Researcher: The target is a putative bacterial transcriptional regulator of the XRE family.

Target sequence: MMAYANKAFDAFTVKLGRKIQELREAKGYSQEKLAYLSDLDRVSIGYIEQGRRSPKLSTLFVLAKQLDVSVADFFTGL

Starting nanobody, numbered sequentially rather than by an antibody scheme: EVQLVESGGGVVQPGGSLRLSCVASRITVSDSIMAWYRQTPGNQRDWLATIMPSGTKNYADSVKGRFTVSRDNAKNTVYLQMNSLRPEDTALYYCRDLLHDYWGQGTLVTVSS

Modeller: All structures and binding effects here are computed, and would need experiments to confirm them.

Researcher: The first candidate is p.Thr56Asn/p.Leu99Thr. The binder's Thr56, in CDR2, has no steady contact. Leu99, in CDR3, lies against target Leu23, Asp73 and Thr76, with a backbone hydrogen bond to Lys19. Is binding up, down or flat?

Modeller: Predicted down, so the starting design stays. Asn56 makes no steady contact either, Thr99 only grazes the target, and the binder's His100 leaves Thr76. The backbone bond to Lys19 shifts to binder residue 98. A looser CDR3 may be responsible, though neither substitution is isolated.

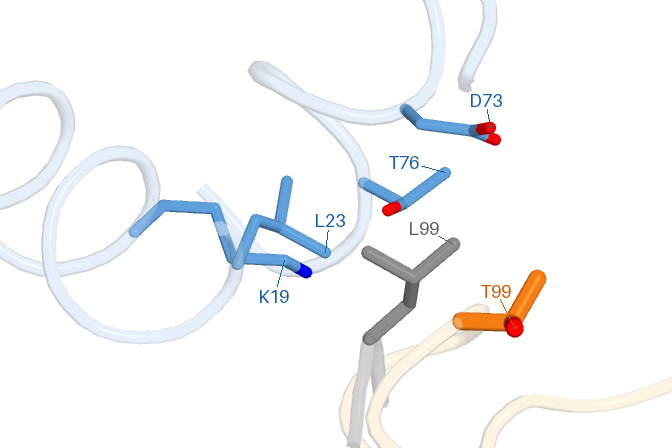
Close-up of p.Leu99Thr, with the old side chain gray, the new one orange, and target Lys19, Leu23, Asp73 and Thr76 blue. The close-ups each come from a single predicted structure, whose polar contacts are dashed; only those that persist from model to model count as bonds in the text.

Researcher: Any binding penalty from p.Leu98Ile/p.Asp101Gly? Both are in CDR3, where Leu98 touches target Leu23 and Asp101 has no lasting partner.

Modeller: None; it's a predicted bonus, and this becomes the working design. Ile98 covers target Glu22 as well as Leu23, and framework Tyr37 gains a hydrogen bond to Glu22, although Leu99 slips off Leu23 and Thr76. Isoleucine's branching may suit this helix face. Gly101 has no steady contact, but shedding an acid near a site bearing several acids could also help.

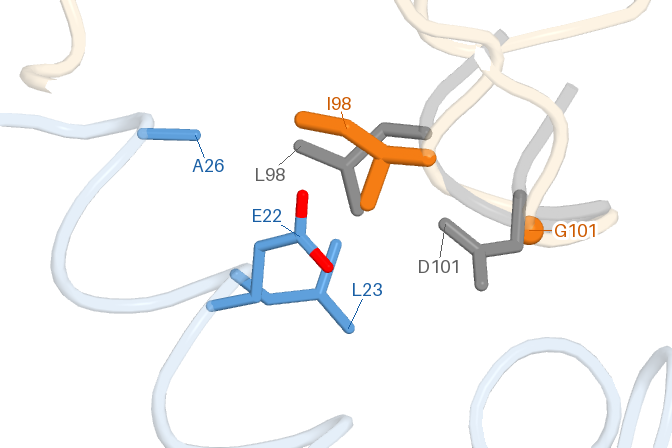
Close-up of p.Leu98Ile/p.Asp101Gly with target Glu22, Leu23 and Ala26.

Researcher: Tell me if p.Thr56Ser/p.His100Arg compromises binding. Thr56 is still free of the target, while His100 in CDR3 rests on target Thr76.

Modeller: It doesn't; modelled binding strengthens, and both substitutions carry forward. Ser56 has no steady partner and Arg100 only brushes Thr76, so their own contacts don't explain the gain. It may be indirect, since Leu99 settles back onto target Leu23 and Thr76.

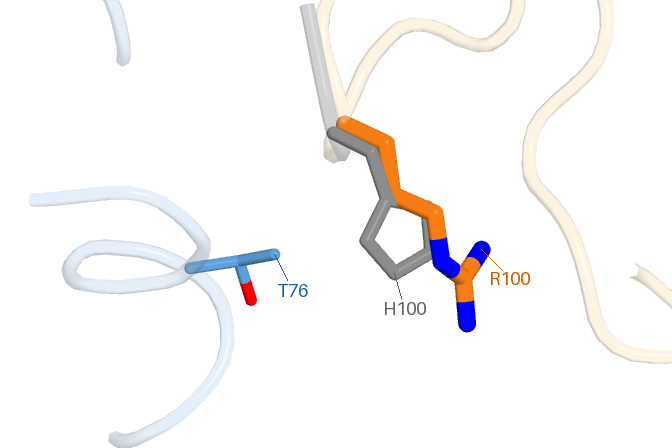
Close-up of p.His100Arg with target Thr76.

Researcher: Comment on whether p.Pro53Asp/p.Arg100Trp favours or disfavours binding. Pro53 in CDR2 holds nothing steadily, and Arg100 has that light touch on target Thr76.

Modeller: It is predicted to disfavour binding, so neither is kept. Trp100 lies against target Thr76 and Gly77, but Leu99 loses Leu23, and Asp53 finds no partner. The bulky ring may draw CDR3 out of position, or the added negative charge may be unwelcome.

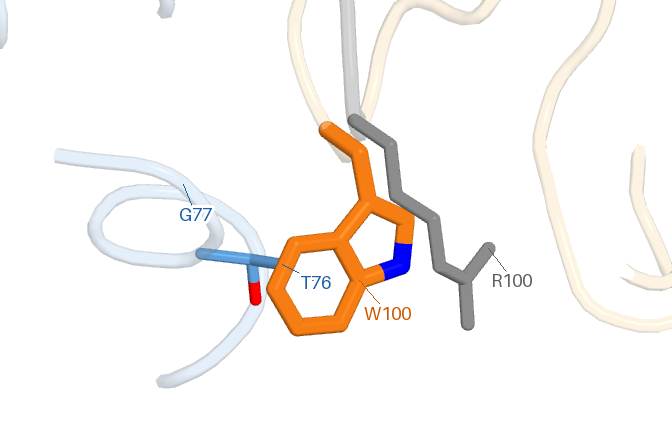
Close-up of p.Arg100Trp with target Thr76 and Gly77.

Researcher: Does p.Thr50Ser/p.Asn58Asp make this a weaker binder? In CDR2, Thr50 sits against target Ala26 and hydrogen-bonds to its backbone, while Asn58 leans on Lys27.

Modeller: Yes, weaker in the prediction, and the working design stands. Asp58 forms a salt bridge with Lys27. Ser50 keeps the hydrogen bond but loses the packing, and Leu99 comes off target Leu23 and Thr76. An exposed salt bridge competes with water and may not repay those losses.

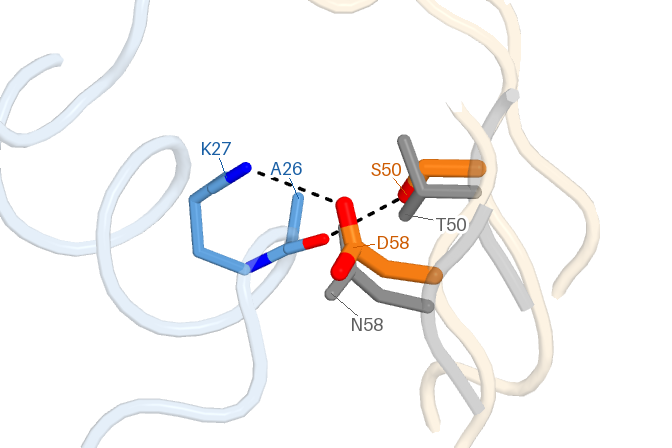
Close-up of p.Thr50Ser/p.Asn58Asp with target Ala26 and Lys27.

Researcher: Consider p.Ile33Leu/p.Leu99Pro. Ile33 in CDR1 skims target Leu23 and Val69; Leu99 has its backbone bond to Lys19 and its contacts with Leu23, Asp73 and Thr76. Up, down or flat?

Modeller: Sharply down in the prediction, and discarded. The binder can no longer be placed reliably, so there are no new contacts to read. Proline lacks a backbone NH and restricts loop shape, which could disrupt the hold on Lys19, but Leu33 may contribute too.

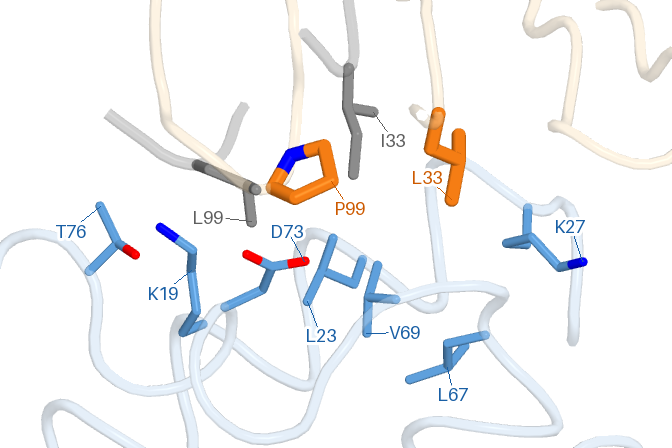
Close-up of p.Ile33Leu/p.Leu99Pro with target residues including Lys19, Leu23, Val69, Asp73 and Thr76.

Researcher: Any penalty from p.Ile98Tyr alone? Ile98 sits against target Glu22 and Leu23.

Modeller: Yes, a large predicted penalty, so Ile98 stays. No trustworthy binding arrangement emerges. With just one substitution, the effect belongs to tyrosine, whose rigid ring is probably too large for the space against the target helix.

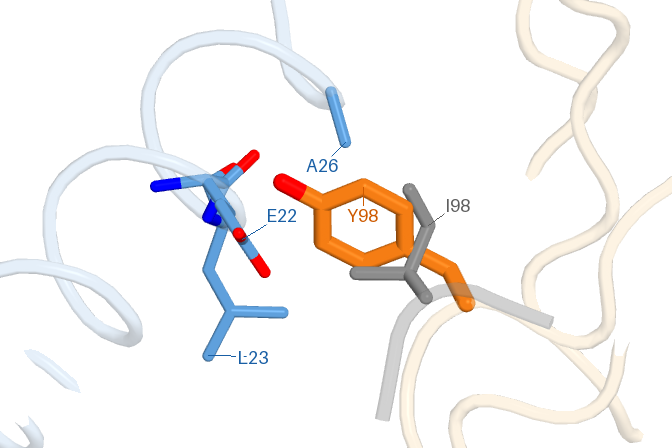
Close-up of p.Ile98Tyr with target Glu22, Leu23 and Ala26.

Researcher: Tell me if p.Pro53Arg compromises binding. Pro53 still has no steady target contact.

Modeller: It doesn't; computed binding strengthens, and Arg53 joins the working design. It makes a salt bridge with target Asp73. Elsewhere in CDR2, Ser54 gains a hydrogen bond to target Asp68 and Met52 meets Lys27, although Leu99 loses Leu23. The long, positive side chain probably helps secure this loop against the target's acidic patch.

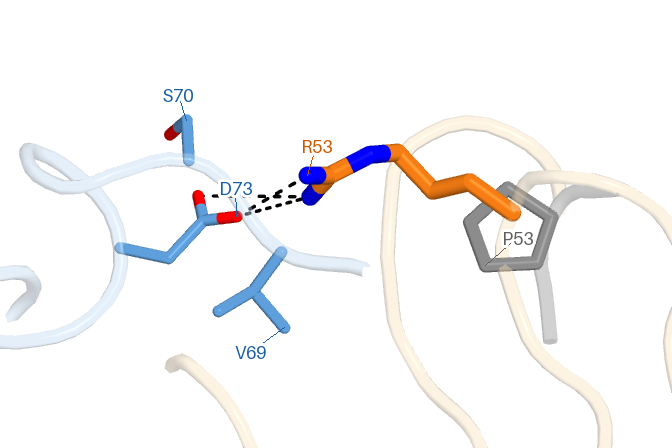
Close-up of p.Pro53Arg with target Val69, Ser70 and Asp73.

Researcher: Does p.Ile33Tyr/p.Leu99Trp favour or disfavour binding? Ile33 lightly touches target Leu23 and Val69. Leu99 contacts Asp73 and Thr76 and bonds to Lys19 through its backbone.

Modeller: It strongly disfavours modelled binding and is dropped. How this binder would sit on the target is uncertain. Aromatic rings at both positions may overcrowd the area around Leu23, though I can't divide the blame between them.

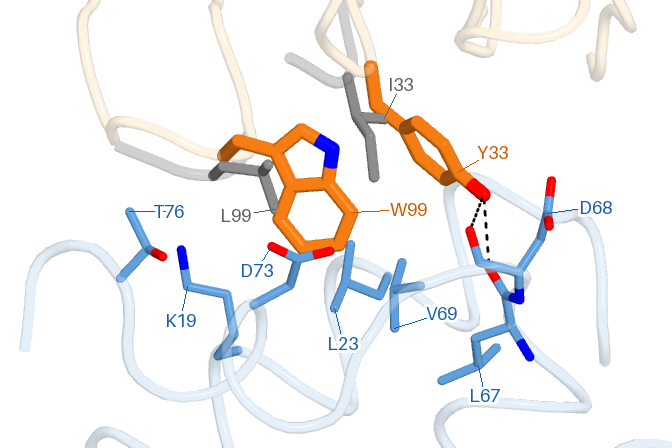
Close-up of p.Ile33Tyr/p.Leu99Trp with target residues including Lys19, Leu23, Val69, Asp73 and Thr76.

Researcher: Does p.Asn58His/p.Ile98Val weaken the binder? Asn58 rests on target Lys27, and Ile98 on Glu22 and Leu23.

Modeller: No, predicted binding is about the same, and the working design is retained. His58 keeps Lys27, which framework Trp47 now also touches. Val98 keeps Glu22 and Leu23 and adds Ala26, suggesting that a smaller branched side chain fits. Against that, the hydrogen bonds from Tyr37 to target Glu22 and from Ser54 to target Asp68 disappear.

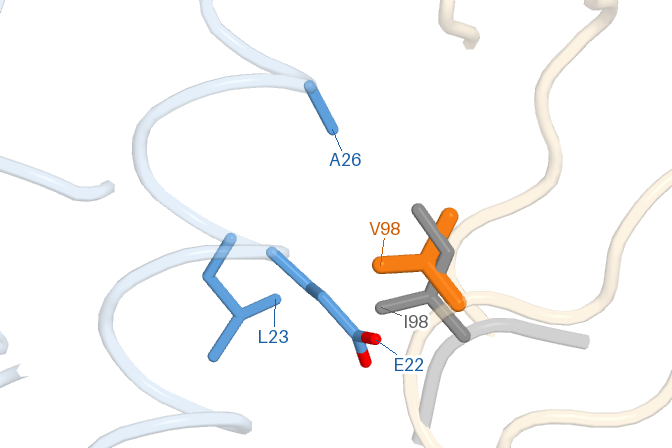
Close-up of p.Ile98Val with target Glu22, Leu23 and Ala26.

Researcher: What about p.Ser56Arg/p.Ile98Lys? Ser56 now just reaches target Asp68, and Ile98 covers Glu22 and Leu23. Up, down or flat?

Modeller: Down, by prediction, so neither carries forward. Lys98 forms salt bridges with target Glu22 and Glu25 but gives up Leu23. Tyr37 switches from Glu22 to Glu25, Ser54 loses Asp68, and Arg56 lands near the positive target Lys27. That repulsion and the lost hydrophobic contact may outweigh the new charge pairs.

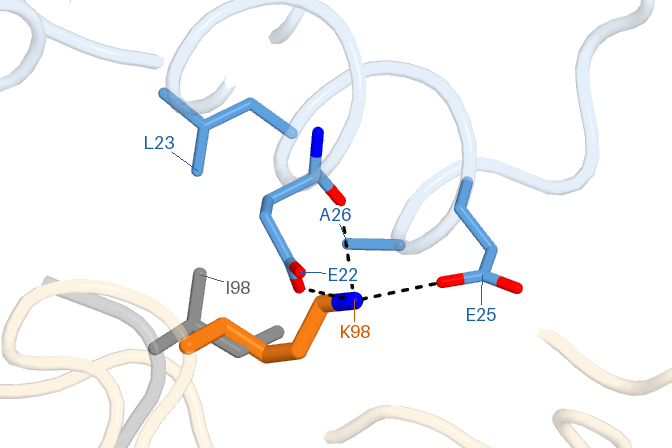
Close-up of p.Ile98Lys with target Glu22, Leu23, Glu25 and Ala26.

Researcher: Any penalty from p.Arg53Ile/p.Ser54Arg? Arg53 has the salt bridge to target Asp73, and Ser54 the hydrogen bond to Asp68.

Modeller: None predicted, and no bonus either, so the working design holds. Ile53 hardly reaches Asp73, while Arg54 forms a salt bridge with Asp68. Moving the positive charge from one target aspartate to the other seems an even trade.

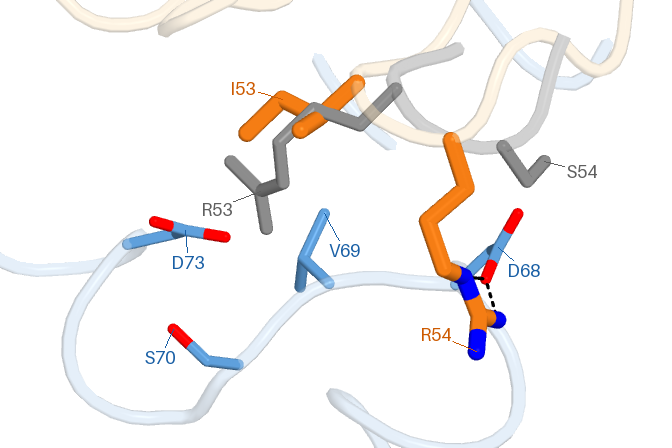
Close-up of p.Arg53Ile/p.Ser54Arg with target Asp68, Val69, Ser70 and Asp73.

Researcher: Tell me if p.Ser54Asp/p.Asn58Gly compromises binding. Ser54 bonds to target Asp68, and Asn58 lies against Lys27.

Modeller: Yes, expected binding is compromised, and the pair is set aside. Asp54 puts a negative charge beside Asp68, while Gly58 and the binder's Met52 both lose Lys27. Repulsion and lost packing are each plausible causes.

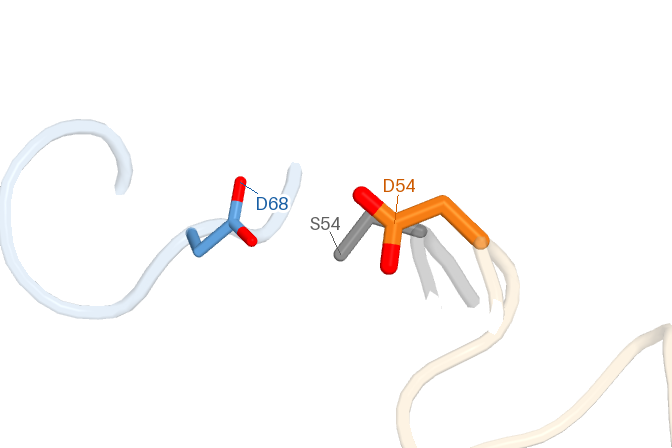
Close-up of p.Ser54Asp with target Asp68.

Researcher: Comment on whether p.Ile33Val/p.Arg53Lys favours or disfavours binding. Ile33 only skims target Leu23 and Val69, and Arg53 pairs with Asp73.

Modeller: It favours binding in the model and becomes the working design. Val33 nestles against Leu23, and Leu99 regains Leu23 too. Lys53 keeps the salt bridge and also lies snugly along Asp73. Slimmer side chains may let the surfaces close together, though the credit can't be split.

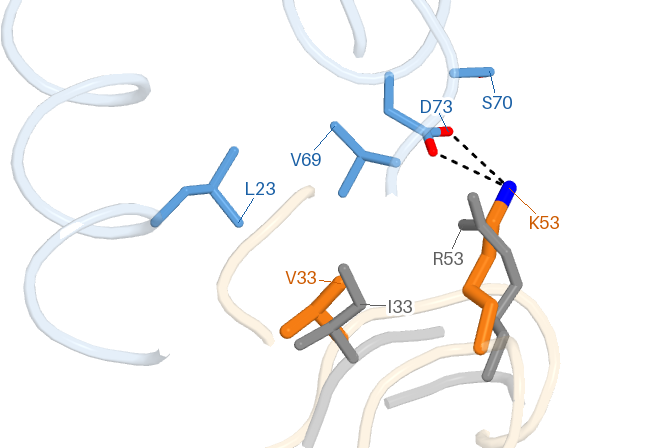
Close-up of p.Ile33Val/p.Arg53Lys with target Leu23, Val69, Ser70 and Asp73.

Researcher: Does p.Val33Arg/p.Ile98Leu make it a weaker binder? Both old residues contact target Leu23, and Ile98 also meets Glu22.

Modeller: Yes, predicted to be much weaker, so both are rejected. Arg33 still touches Leu23 and hydrogen-bonds to the backbone of target Leu67 and Asp68. Leu98, however, moves off Glu22 and Leu23 to Ala26. Tyr37 loses its bond to Glu22, and the binder's Thr50 and Arg96 lose packing. Leucine reached Leu23 in the starting design, so the long arginine may be forcing the shift.

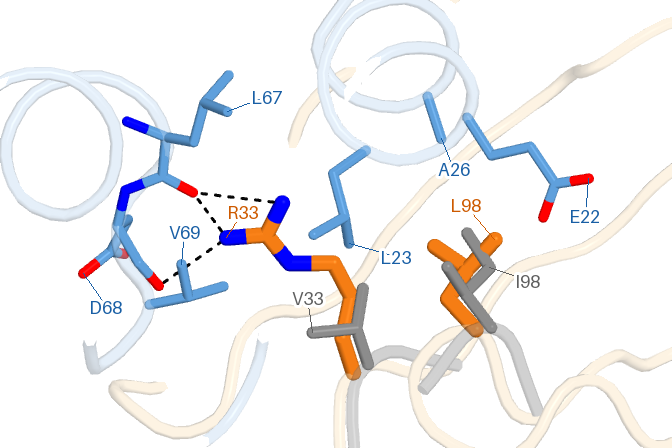
Close-up of p.Val33Arg/p.Ile98Leu with target Glu22, Leu23, Ala26, Leu67, Asp68 and Val69.

Researcher: Take p.Asn58Ser/p.Arg96Lys. Asn58 touches target Lys27, while Arg96 in CDR3 lies along Glu22 and forms a salt bridge with it. Up, down or flat?

Modeller: Essentially flat in the prediction, leaving the working design unchanged. Ser58 still touches Lys27, and Lys96 keeps the salt bridge without the packing. The charge at 96 probably matters more than its exact shape.

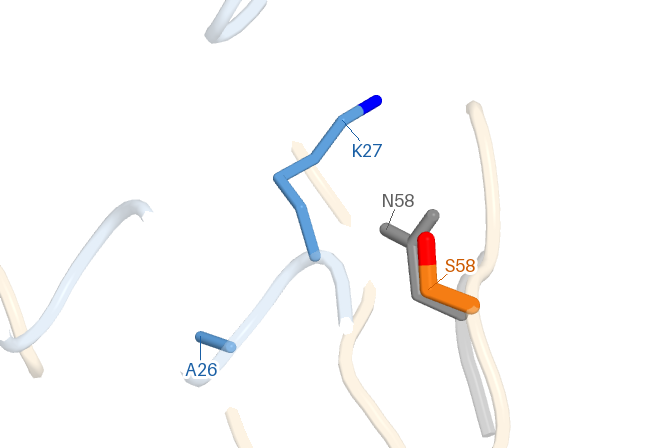
Close-up of p.Asn58Ser with target Ala26 and Lys27.

Researcher: Any penalty from p.Thr50Ser/p.Leu99Thr? Thr50 contacts target Ala26 and bonds to its backbone. Leu99 bonds to Lys19 and touches Leu23, Asp73 and Thr76.

Modeller: No real penalty is computed, nor a bonus, so it isn't adopted. Ser50 preserves both interactions with Ala26, and Asn58 gains a bond to that backbone. Thr99 keeps everything except Leu23, while Arg96 loses packing on Glu22. Each substitution appeared earlier in a candidate predicted to be weaker, so their effects apparently depend on the surrounding residues.

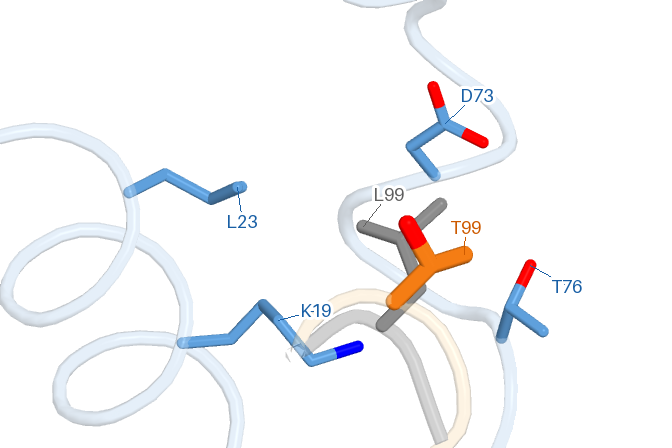
Close-up of p.Leu99Thr with target Lys19, Leu23, Asp73 and Thr76.

Researcher: Which design is best overall?

Modeller: The one carrying p.Ile33Val/p.Pro53Lys/p.Thr56Ser/p.Leu98Ile/p.His100Arg/p.Asp101Gly. It is predicted to bind far better than the start, and its interface is modelled with confidence.

Final sequence: EVQLVESGGGVVQPGGSLRLSCVASRITVSDSVMAWYRQTPGNQRDWLATIMKSGSKNYADSVKGRFTVSRDNAKNTVYLQMNSLRPEDTALYYCRDILRGYWGQGTLVTVSS

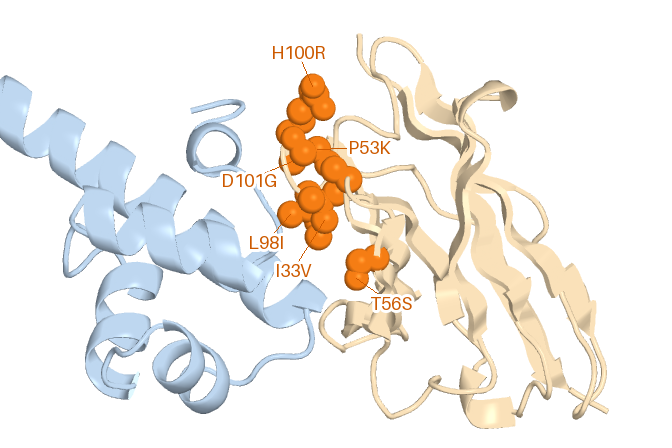
The whole final complex, with the target pale blue, the binder pale orange and side chains that differ from the start as orange spheres.

Researcher: What does this target want from a binder?

Modeller: The predictions favour compact hydrophobic side chains around target Leu23: valine at binder position 33, isoleucine or valine at 98, and leucine at 99, whose backbone holds Lys19. Threonine can serve at 99 in some settings.

Around that centre, they favour positive charges facing the target's acids, with lysine or arginine at 53 for Asp73 and at 96 for Glu22. Binder Tyr37 and Ser54 add hydrogen bonds to Glu22 and Asp68. Trp47 and a small hydroxyl side chain at 50 cover target Ala26, while Met52 and a neutral polar residue at 58 meet Lys27.

The clearest thing to avoid is tyrosine at 98. On the evidence of paired substitutions, the predictions also disfavour bulky residues at 33, 99 or 100, proline at 99, acids at 53 or 54, and arginine at 56 near target Lys27. A new salt bridge is no assurance of better predicted binding when it comes with lost contact at Leu23.